How can two helices grip a surface where exposed aromatic and aliphatic side chains lie among glutamates and glutamines? A binder must cover the greasy parts without stranding the polar ones. That problem is posed here by a RimJ/RimL family N-acetyltransferase from Novispirillum itersonii.

Target: MPQTAPDFALRPEDPSDLESLRGLYIVSRWQEMAEAGLPEAERPEFLTWQFFQQRDHFAATGAEVWVITVEGAVAGRLVVQEQPGVLALLGLAVLPPWQGGGLEGAVRALAAQRAQEDGLVLVAAEPAGAGPATP

Starting minibinder: DSRRRFILVYFLKLFRSAMPLAEEVLRAMIERRRERGGDEDDEEEERRDLEEILEWVESLLESKVENLLRYGEYKERR

Here is the predicted structure of the unmutated complex.
Amino acid sequence: MPQTAPDFALRPEDPSDLESLRGLYIVSRWQEMAEAGLPEAERPEFLTWQFFQQRDHFAATGAEVWVITVEGAVAGRLVVQEQPGVLALLGLAVLPPWQGGGLEGAVRALAAQRAQEDGLVLVAAEPAGAGPATP
Amino acid sequence: DSRRRFILVYFLKLFRSAMPLAEEVLRAMIERRRERGGDEDDEEEERRDLEEILEWVESLLESKVENLLRYGEYKERR
């Protein structure tokens, strides 16, 4: 019985998502900035700078940026990119209300299923969960 | 100062994150070769794929590094 993850959908990003996705990026990377020693007052500006650079880079390189929705509301973001023999998971983050409830795992499982169906190996550039350092 | 320390620390973190990615990609290619497509025939195709993937990994790192350095310059001019 699906008592762990809510039903979710993936859709392409829309210009109206921009502020929600920027906020998601800031929240998901906040602890990383703390660990690197960036003062709290400077984190929003740096993370905004990084968010837009990343967005431009994804567009230029053809990475797939998906908005994760639950009941039509933005709940997270998934970024993947196909390379020869590989499906790279470049980013997966969910908003705090959805953390720990199985949504992230369900989205990762969907990406893994796609990789298997397409004969690709799923490779994670970051571990599951927003913000943690890579092993 | 603290901004320069952050830039250095985060620069090193970007390099540290790129190494595991490159390793995982190479491991995946080795596994793929053993499971489905090591029928010898195209060492050049495998090399071309490897070169493409390595260039892609370099591009990801270079993009993040360039952005970090531009941010540092931006803050110094203000």

Every structure and outcome here is computed, and none is measured. Each candidate adds mutations to the best design so far and is compared with it. Mutated residues always belong to the binder.

Q: Ser17 has no steady contact, Leu60 packs on target His57, Arg70 grazes target Trp49, and Tyr74 meets Trp49 and hydrogen-bonds to target Glu45. Do Ser17Glu, Leu60Glu, Arg70Glu and Tyr74Arg leave predicted affinity intact?

A: Predicted affinity actually increases, and all four carry forward. Glu60 adds a hydrogen bond to His57, while Glu70 and Arg74 pack on Trp49. These contacts may outweigh losing the Glu45 bond and placing Glu17 near target Glu32 and Glu126.

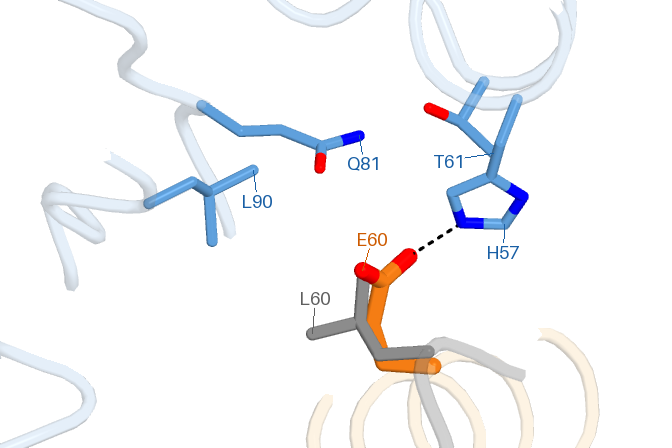
Leu60Glu near target His57, with the old side chain gray, the new one orange and target residues blue. Dashes in these pictures mark polar contacts in a single prediction; some don't hold up in repeat predictions, and the text doesn't count them.

Q: Phe6 packs on target Met33, Ala36, Leu38 and Phe46, while Met29 brushes target Pro84. How would you rate Phe6Trp with Met29Asp?

A: Very harmful, the prediction suggests. No reliable bound arrangement emerges. The larger ring may crowd its hydrophobic patch, or aspartate may destabilize the first helix.

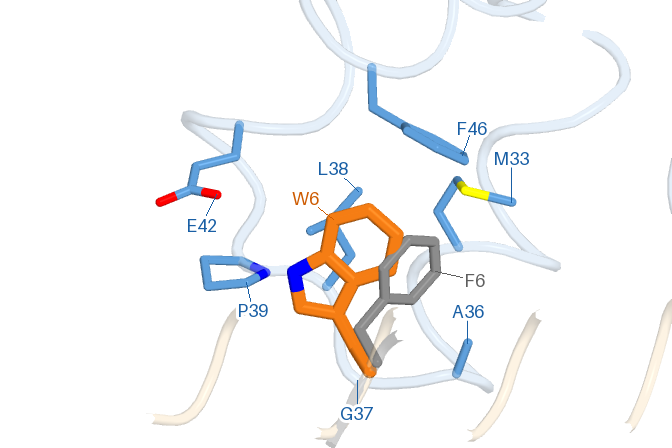
Phe6Trp beside target Met33, Ala36, Leu38 and Phe46.

Q: Val9 rests on target Ala36. Trp56 covers target Gln81, Gln83, Ala88 and Leu90, hydrogen-bonding to Gln81. Is predicted binding lost with Val9Phe and Trp56His?

A: Yes, it declines sharply, and the binder's placement becomes uncertain. Histidine probably covers too little of these strands, though phenylalanine could also be too bulky.

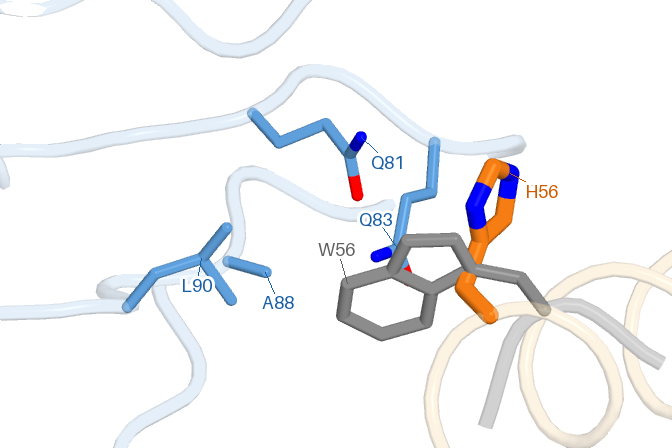
Trp56His beside target Gln81, Gln83, Ala88 and Leu90.

Q: Glu60 hydrogen-bonds to target His57, while Leu68, Glu70 and Tyr71 together cover target Phe46 and Trp49. Does predicted affinity survive Glu60Gln, Leu68Met, Glu70His and Tyr71Phe?

A: No, it drops steeply. With no dependable model of the complex, the cause is unclear, but even conservative substitutions may add up along one helix.

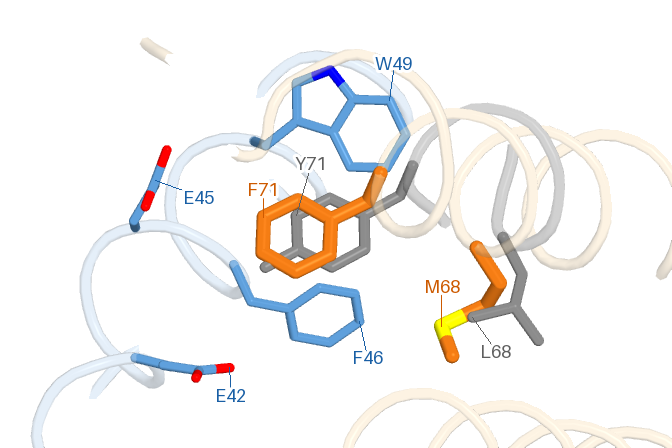
Tyr71Phe and Leu68Met near target Phe46 and Trp49.

Q: Arg3 forms a salt bridge with target Glu42. Tyr10 hydrogen-bonds to target Glu32 and packs on Met33 and Phe46 nearby. Asp49 and Glu52 touch target Pro84. What is the verdict on Arg3Glu, Tyr10Trp, Asp49Asn and Glu52Ser?

A: Most likely very harmful to predicted binding. Glu3 faces a like charge, Trp10 packs more widely but loses the hydrogen bond, and Ser52 hardly reaches Pro84, though Asn49 still does. The lost polar pairings are plausible causes.

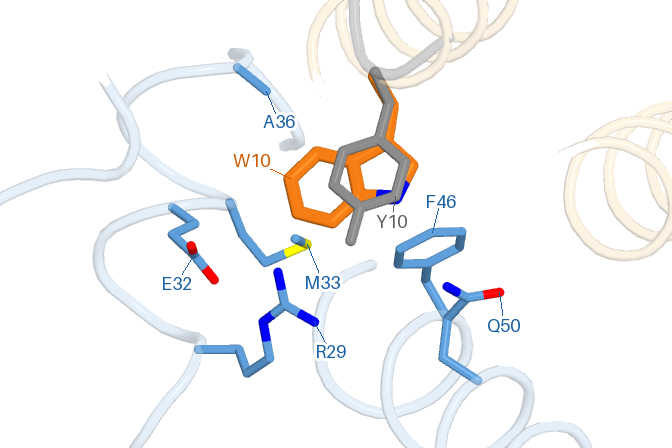
Tyr10Trp among target Arg29, Glu32, Met33 and Phe46.

Q: Glu24 packs on target Val123, and Ser63 hydrogen-bonds to target His57. Do Glu24Gln and Ser63Tyr cost predicted binding?

A: No, predicted binding is gained, and both are kept. Gln24 adds a hydrogen bond to the backbone of target Ala124, Tyr63 packs on His57, and binder Leu21 settles against target Val123 and Ala125. An amide can donate a bond where a carboxylate cannot, which may contribute.

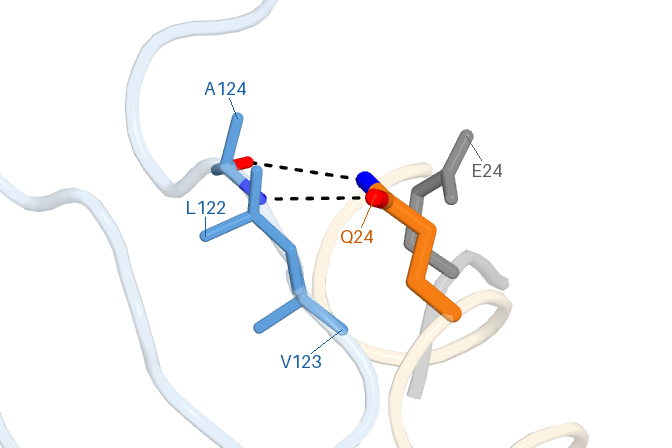
Glu24Gln beside target Val123 and Ala124.

Q: Glu70 and Tyr71 both lean on target Trp49, and Tyr71 also meets target Phe46. Do Glu70Phe and Tyr71Phe preserve predicted affinity?

A: No, it falls substantially. Both rings retain those partners, so local contacts explain little. Farther away, binder Leu21 leaves target Val123 and binder Ile53 leaves target Gln83 and Val86, suggesting a poorer overall fit.

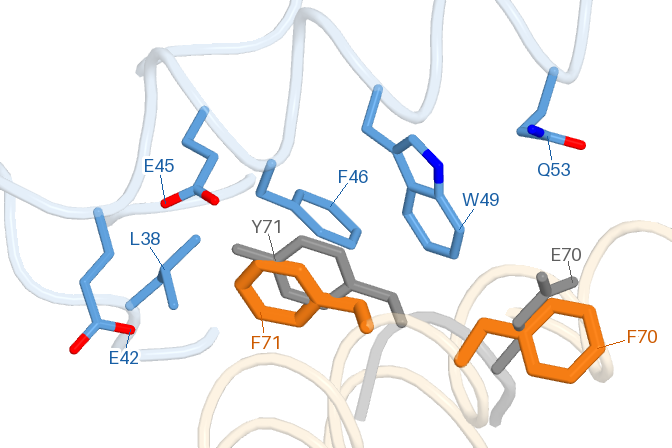
Tyr71Phe and Glu70Phe near target Phe46 and Trp49.

Q: Phe6 sits in the hydrophobic patch around target Met33, while Met19 has no lasting contact. How do Phe6Ala and Met19Glu rate?

A: They are predicted to be very damaging. Ala6 reaches only target Leu38, Glu19 makes no steady contact, and binder Tyr10 loses a hydrogen bond to target Gln50. Uncovering the patch is the likelier cause.

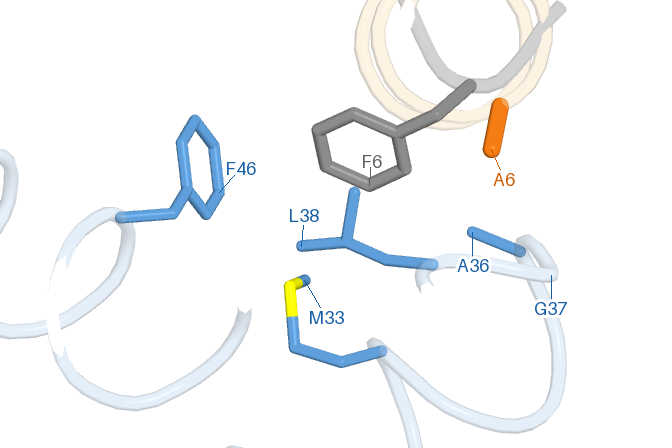
Phe6Ala beside target Met33, Ala36, Leu38 and Phe46.

Q: Arg32 lies against target Gly85, and Tyr63 against target His57. Is predicted binding lost with Arg32Gln and Tyr63Ser?

A: Yes, it declines. Gln32 hydrogen-bonds to the Gly85 backbone and Ser63 to His57, but binder Tyr10 loses its bond to target Gln50. The new bonds may not compensate for that and the missing ring.

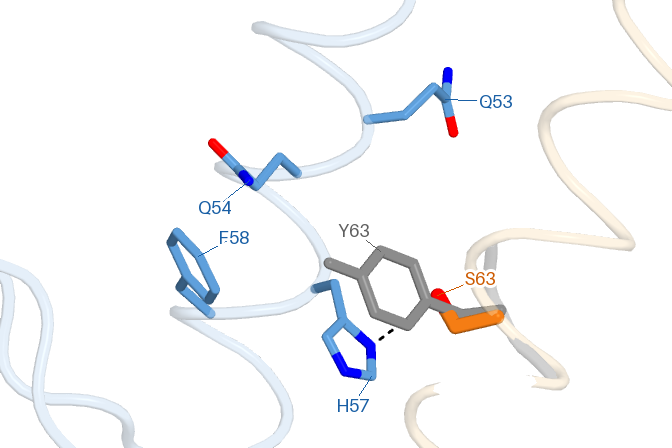
Tyr63Ser near target Gln53, Gln54 and His57.

Q: Lys13 forms a salt bridge with target Glu32, which Glu17 also lies near. Gln24 bonds to the backbone of target Ala124, and Ser59 grazes target His57. Is predicted affinity intact after Lys13Ile, Glu17Gln, Gln24Val and Ser59Arg?

A: No, it drops a long way. Ile13, Gln17 and Val24 pack on target Ala36, Pro127 and Val123 respectively, while Arg59 finds no stable partner. Relieving the repulsion seemingly cannot offset losing the salt bridge and backbone bond.

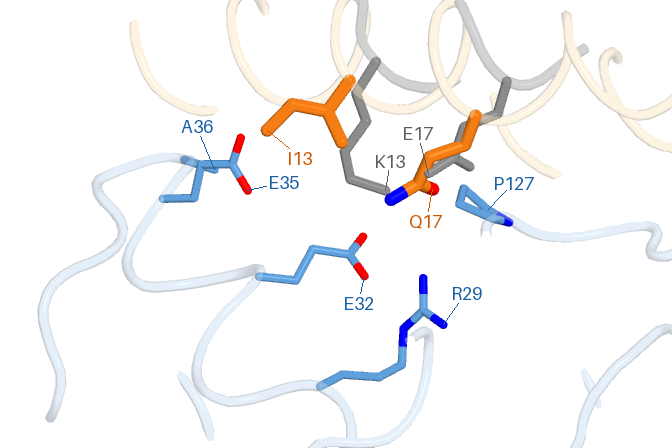
Glu17Gln and Lys13Ile near target Glu32, Ala36 and Pro127.

Q: Glu17 sits near target Glu32, Glu60 bonds to target His57, and Glu70 and Arg74 pack on target Trp49. How would you rate Glu17Tyr, Glu60Tyr, Glu70Lys and Arg74Met?

A: Strongly unfavorable, by prediction. Tyr17 packs on target Glu32 and Glu126, and Met74 keeps Trp49, but Tyr60 and Lys70 only skim their partners. Losing the His57 bond and binder Lys13's salt bridge probably contributes.

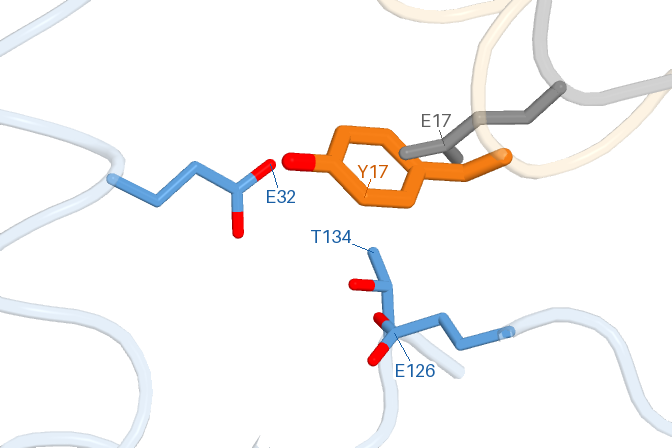
Glu17Tyr near target Glu32 and Glu126.

Q: Ser2 brushes target Pro39, Tyr63 packs on target His57, Asn67 meets target Gln53 and Trp49, and Lys75 pairs with target Glu45. Does predicted binding suffer with Ser2Met, Tyr63Gln, Asn67Trp and Lys75Arg?

A: Yes, severely. Met2 has no steady contact, while Gln63 and Arg75 keep their partners. Trp67 spreads from target Trp49 to His57 but gives up a backbone hydrogen bond to Trp49. Its bulk may displace the helix, since binder Trp56 loses target Gln81.

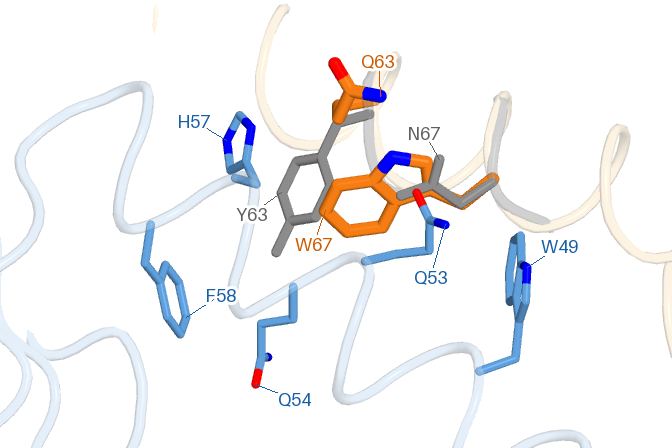
Asn67Trp and Tyr63Gln along target Trp49, Gln53, Gln54 and His57.

Q: Tyr63 rests on target His57. Asn67 packs on target Gln53 and has a backbone hydrogen bond with target Trp49. Do Tyr63Phe and Asn67Val leave predicted affinity intact?

A: Predicted affinity in fact rises, and both join the best design so far. Phe63 covers target Gln53, Gln54 and His57. Val67 keeps the backbone bond and packs on target Trp49, Gln50 and Gln53. The nonpolar pair appears to suit the flat faces of these rings and amides.

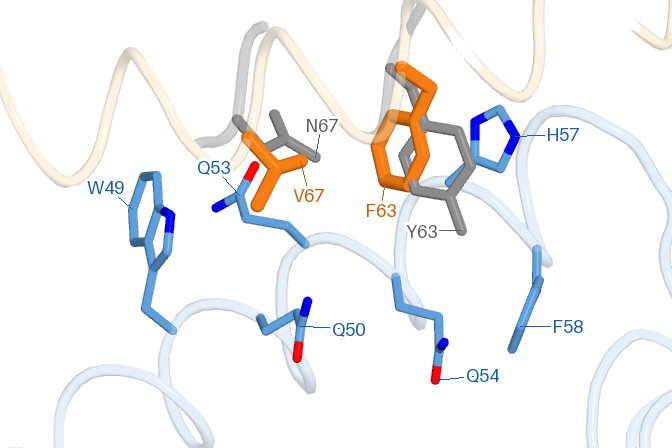
Asn67Val and Tyr63Phe along target Trp49, Gln50, Gln53 and His57.

Q: Tyr10 hydrogen-bonds to target Glu32 and Gln50 and packs on target Met33 and Phe46. Tyr71 lies on target Glu45, Phe46 and Trp49. What is the verdict on Tyr10Leu with Tyr71Phe?

A: Very harmful, according to the prediction. Leu10 retains only Phe46, whereas Phe71 keeps its neighbors. This points toward position 10, although every candidate containing Tyr71Phe has fared poorly.

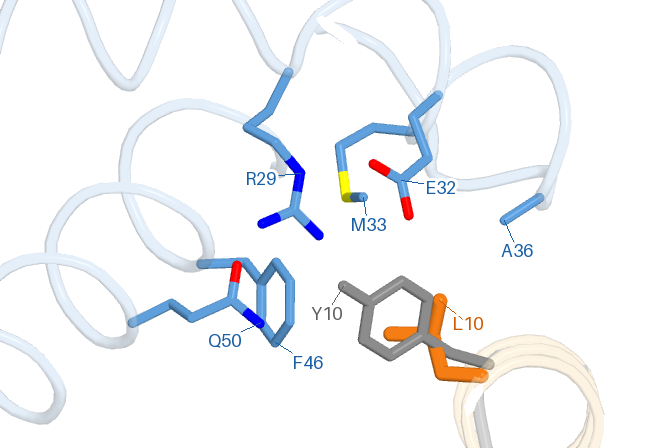
Tyr10Leu near target Glu32, Met33, Phe46 and Gln50.

Q: Glu52 touches target Pro84, while Phe63, Val67 and Glu70 line the target helix from Trp49 to His57. Is predicted binding lost with Glu52Gln, Phe63Met, Val67Ile and Glu70Leu?

A: Yes, it declines heavily. Gln52 gains a hydrogen bond to target Gln83 and Leu70 stays on Trp49. However, Met63 loses target Gln53, and Ile67 trades Trp49 and its backbone bond for target Phe46. Shape may matter more here than hydrophobicity alone.

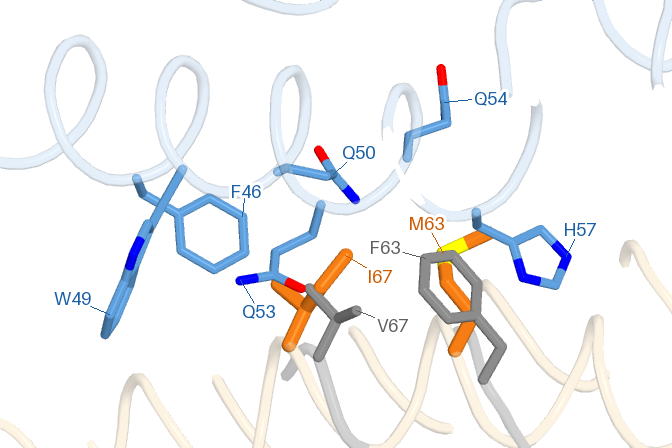
Val67Ile and Phe63Met near target Phe46, Trp49, Gln53 and His57.

Q: Ser2 skims target Gly37 and Pro39, and Phe63 spans target Gln53, Gln54 and His57. Does predicted affinity hold with Ser2Val and Phe63Ser?

A: No, it drops markedly. Val2 packs on Pro39, but Ser63 reaches only His57, and binder Val67 loses its backbone bond. Removing the ring is the probable cause.

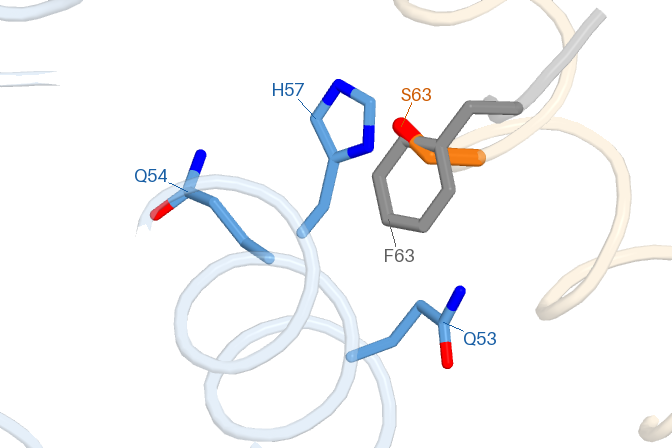
Phe63Ser beside target Gln53, Gln54 and His57.

Q: Gln24 meets target Val123 and Ala124. Trp56 bonds to target Gln81 and covers target Gln83, Ala88 and Leu90. How do Gln24Leu and Trp56Thr rate?

A: Most likely very harmful to predicted binding. Leu24 makes no steady contact, Thr56 only hydrogen-bonds to Gln83, and the binder shifts, bringing its Ile53 onto target Val121 and Val123. Two anchors on the strands seem to have gone together.

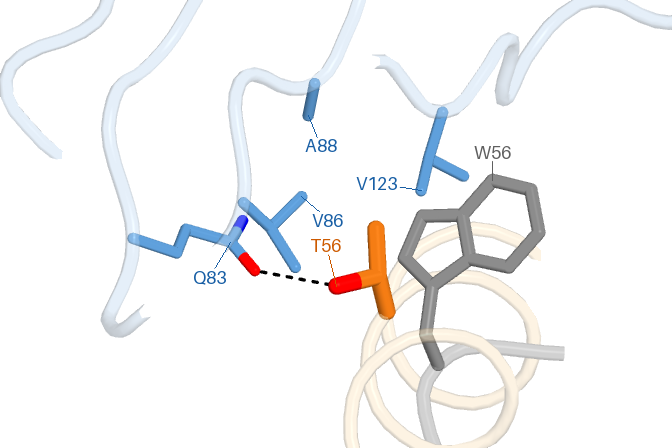
Gln24Leu's companion mutation, Trp56Thr, near target Gln83, Val86 and Ala88, with the old binder laid onto the new pose.

The best design overall carries Ser17Glu, Glu24Gln, Leu60Glu, Ser63Phe, Asn67Val, Arg70Glu and Tyr74Arg. Its interface is confidently modelled, and it is predicted to bind far better than the start.

Final design: DSRRRFILVYFLKLFREAMPLAEQVLRAMIERRRERGGDEDDEEEERRDLEEILEWVESELEFKVEVLLEYGERKERR

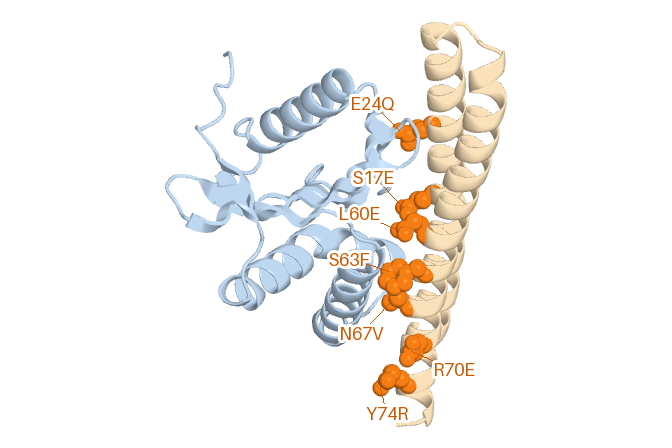
The final complex, with the target pale blue, the binder pale orange and side chains that differ from the start as orange spheres.

Mutations always came in groups, so each position's role is inferred. The predictions favor aromatic anchors of particular sizes: binder Phe6 in the patch around target Met33, Tyr10 bonding to target Glu32 and Gln50, Trp56 over target Ala88 and Leu90, Phe63 across target Gln53 to His57, and Tyr71 on target Phe46 and Trp49. A compact valine suits binder position 67.

Around these, they favor matched polar partners: binder Arg3, Lys13 and Lys75 opposite target Glu42, Glu32 and Glu45, binder Gln24 at the target's Ala124 backbone, and binder Glu60 at target His57. They disfavor shrinking or enlarging the anchors, removing tyrosine hydroxyls, and trading salt bridges or hydrogen bonds for extra hydrophobic bulk.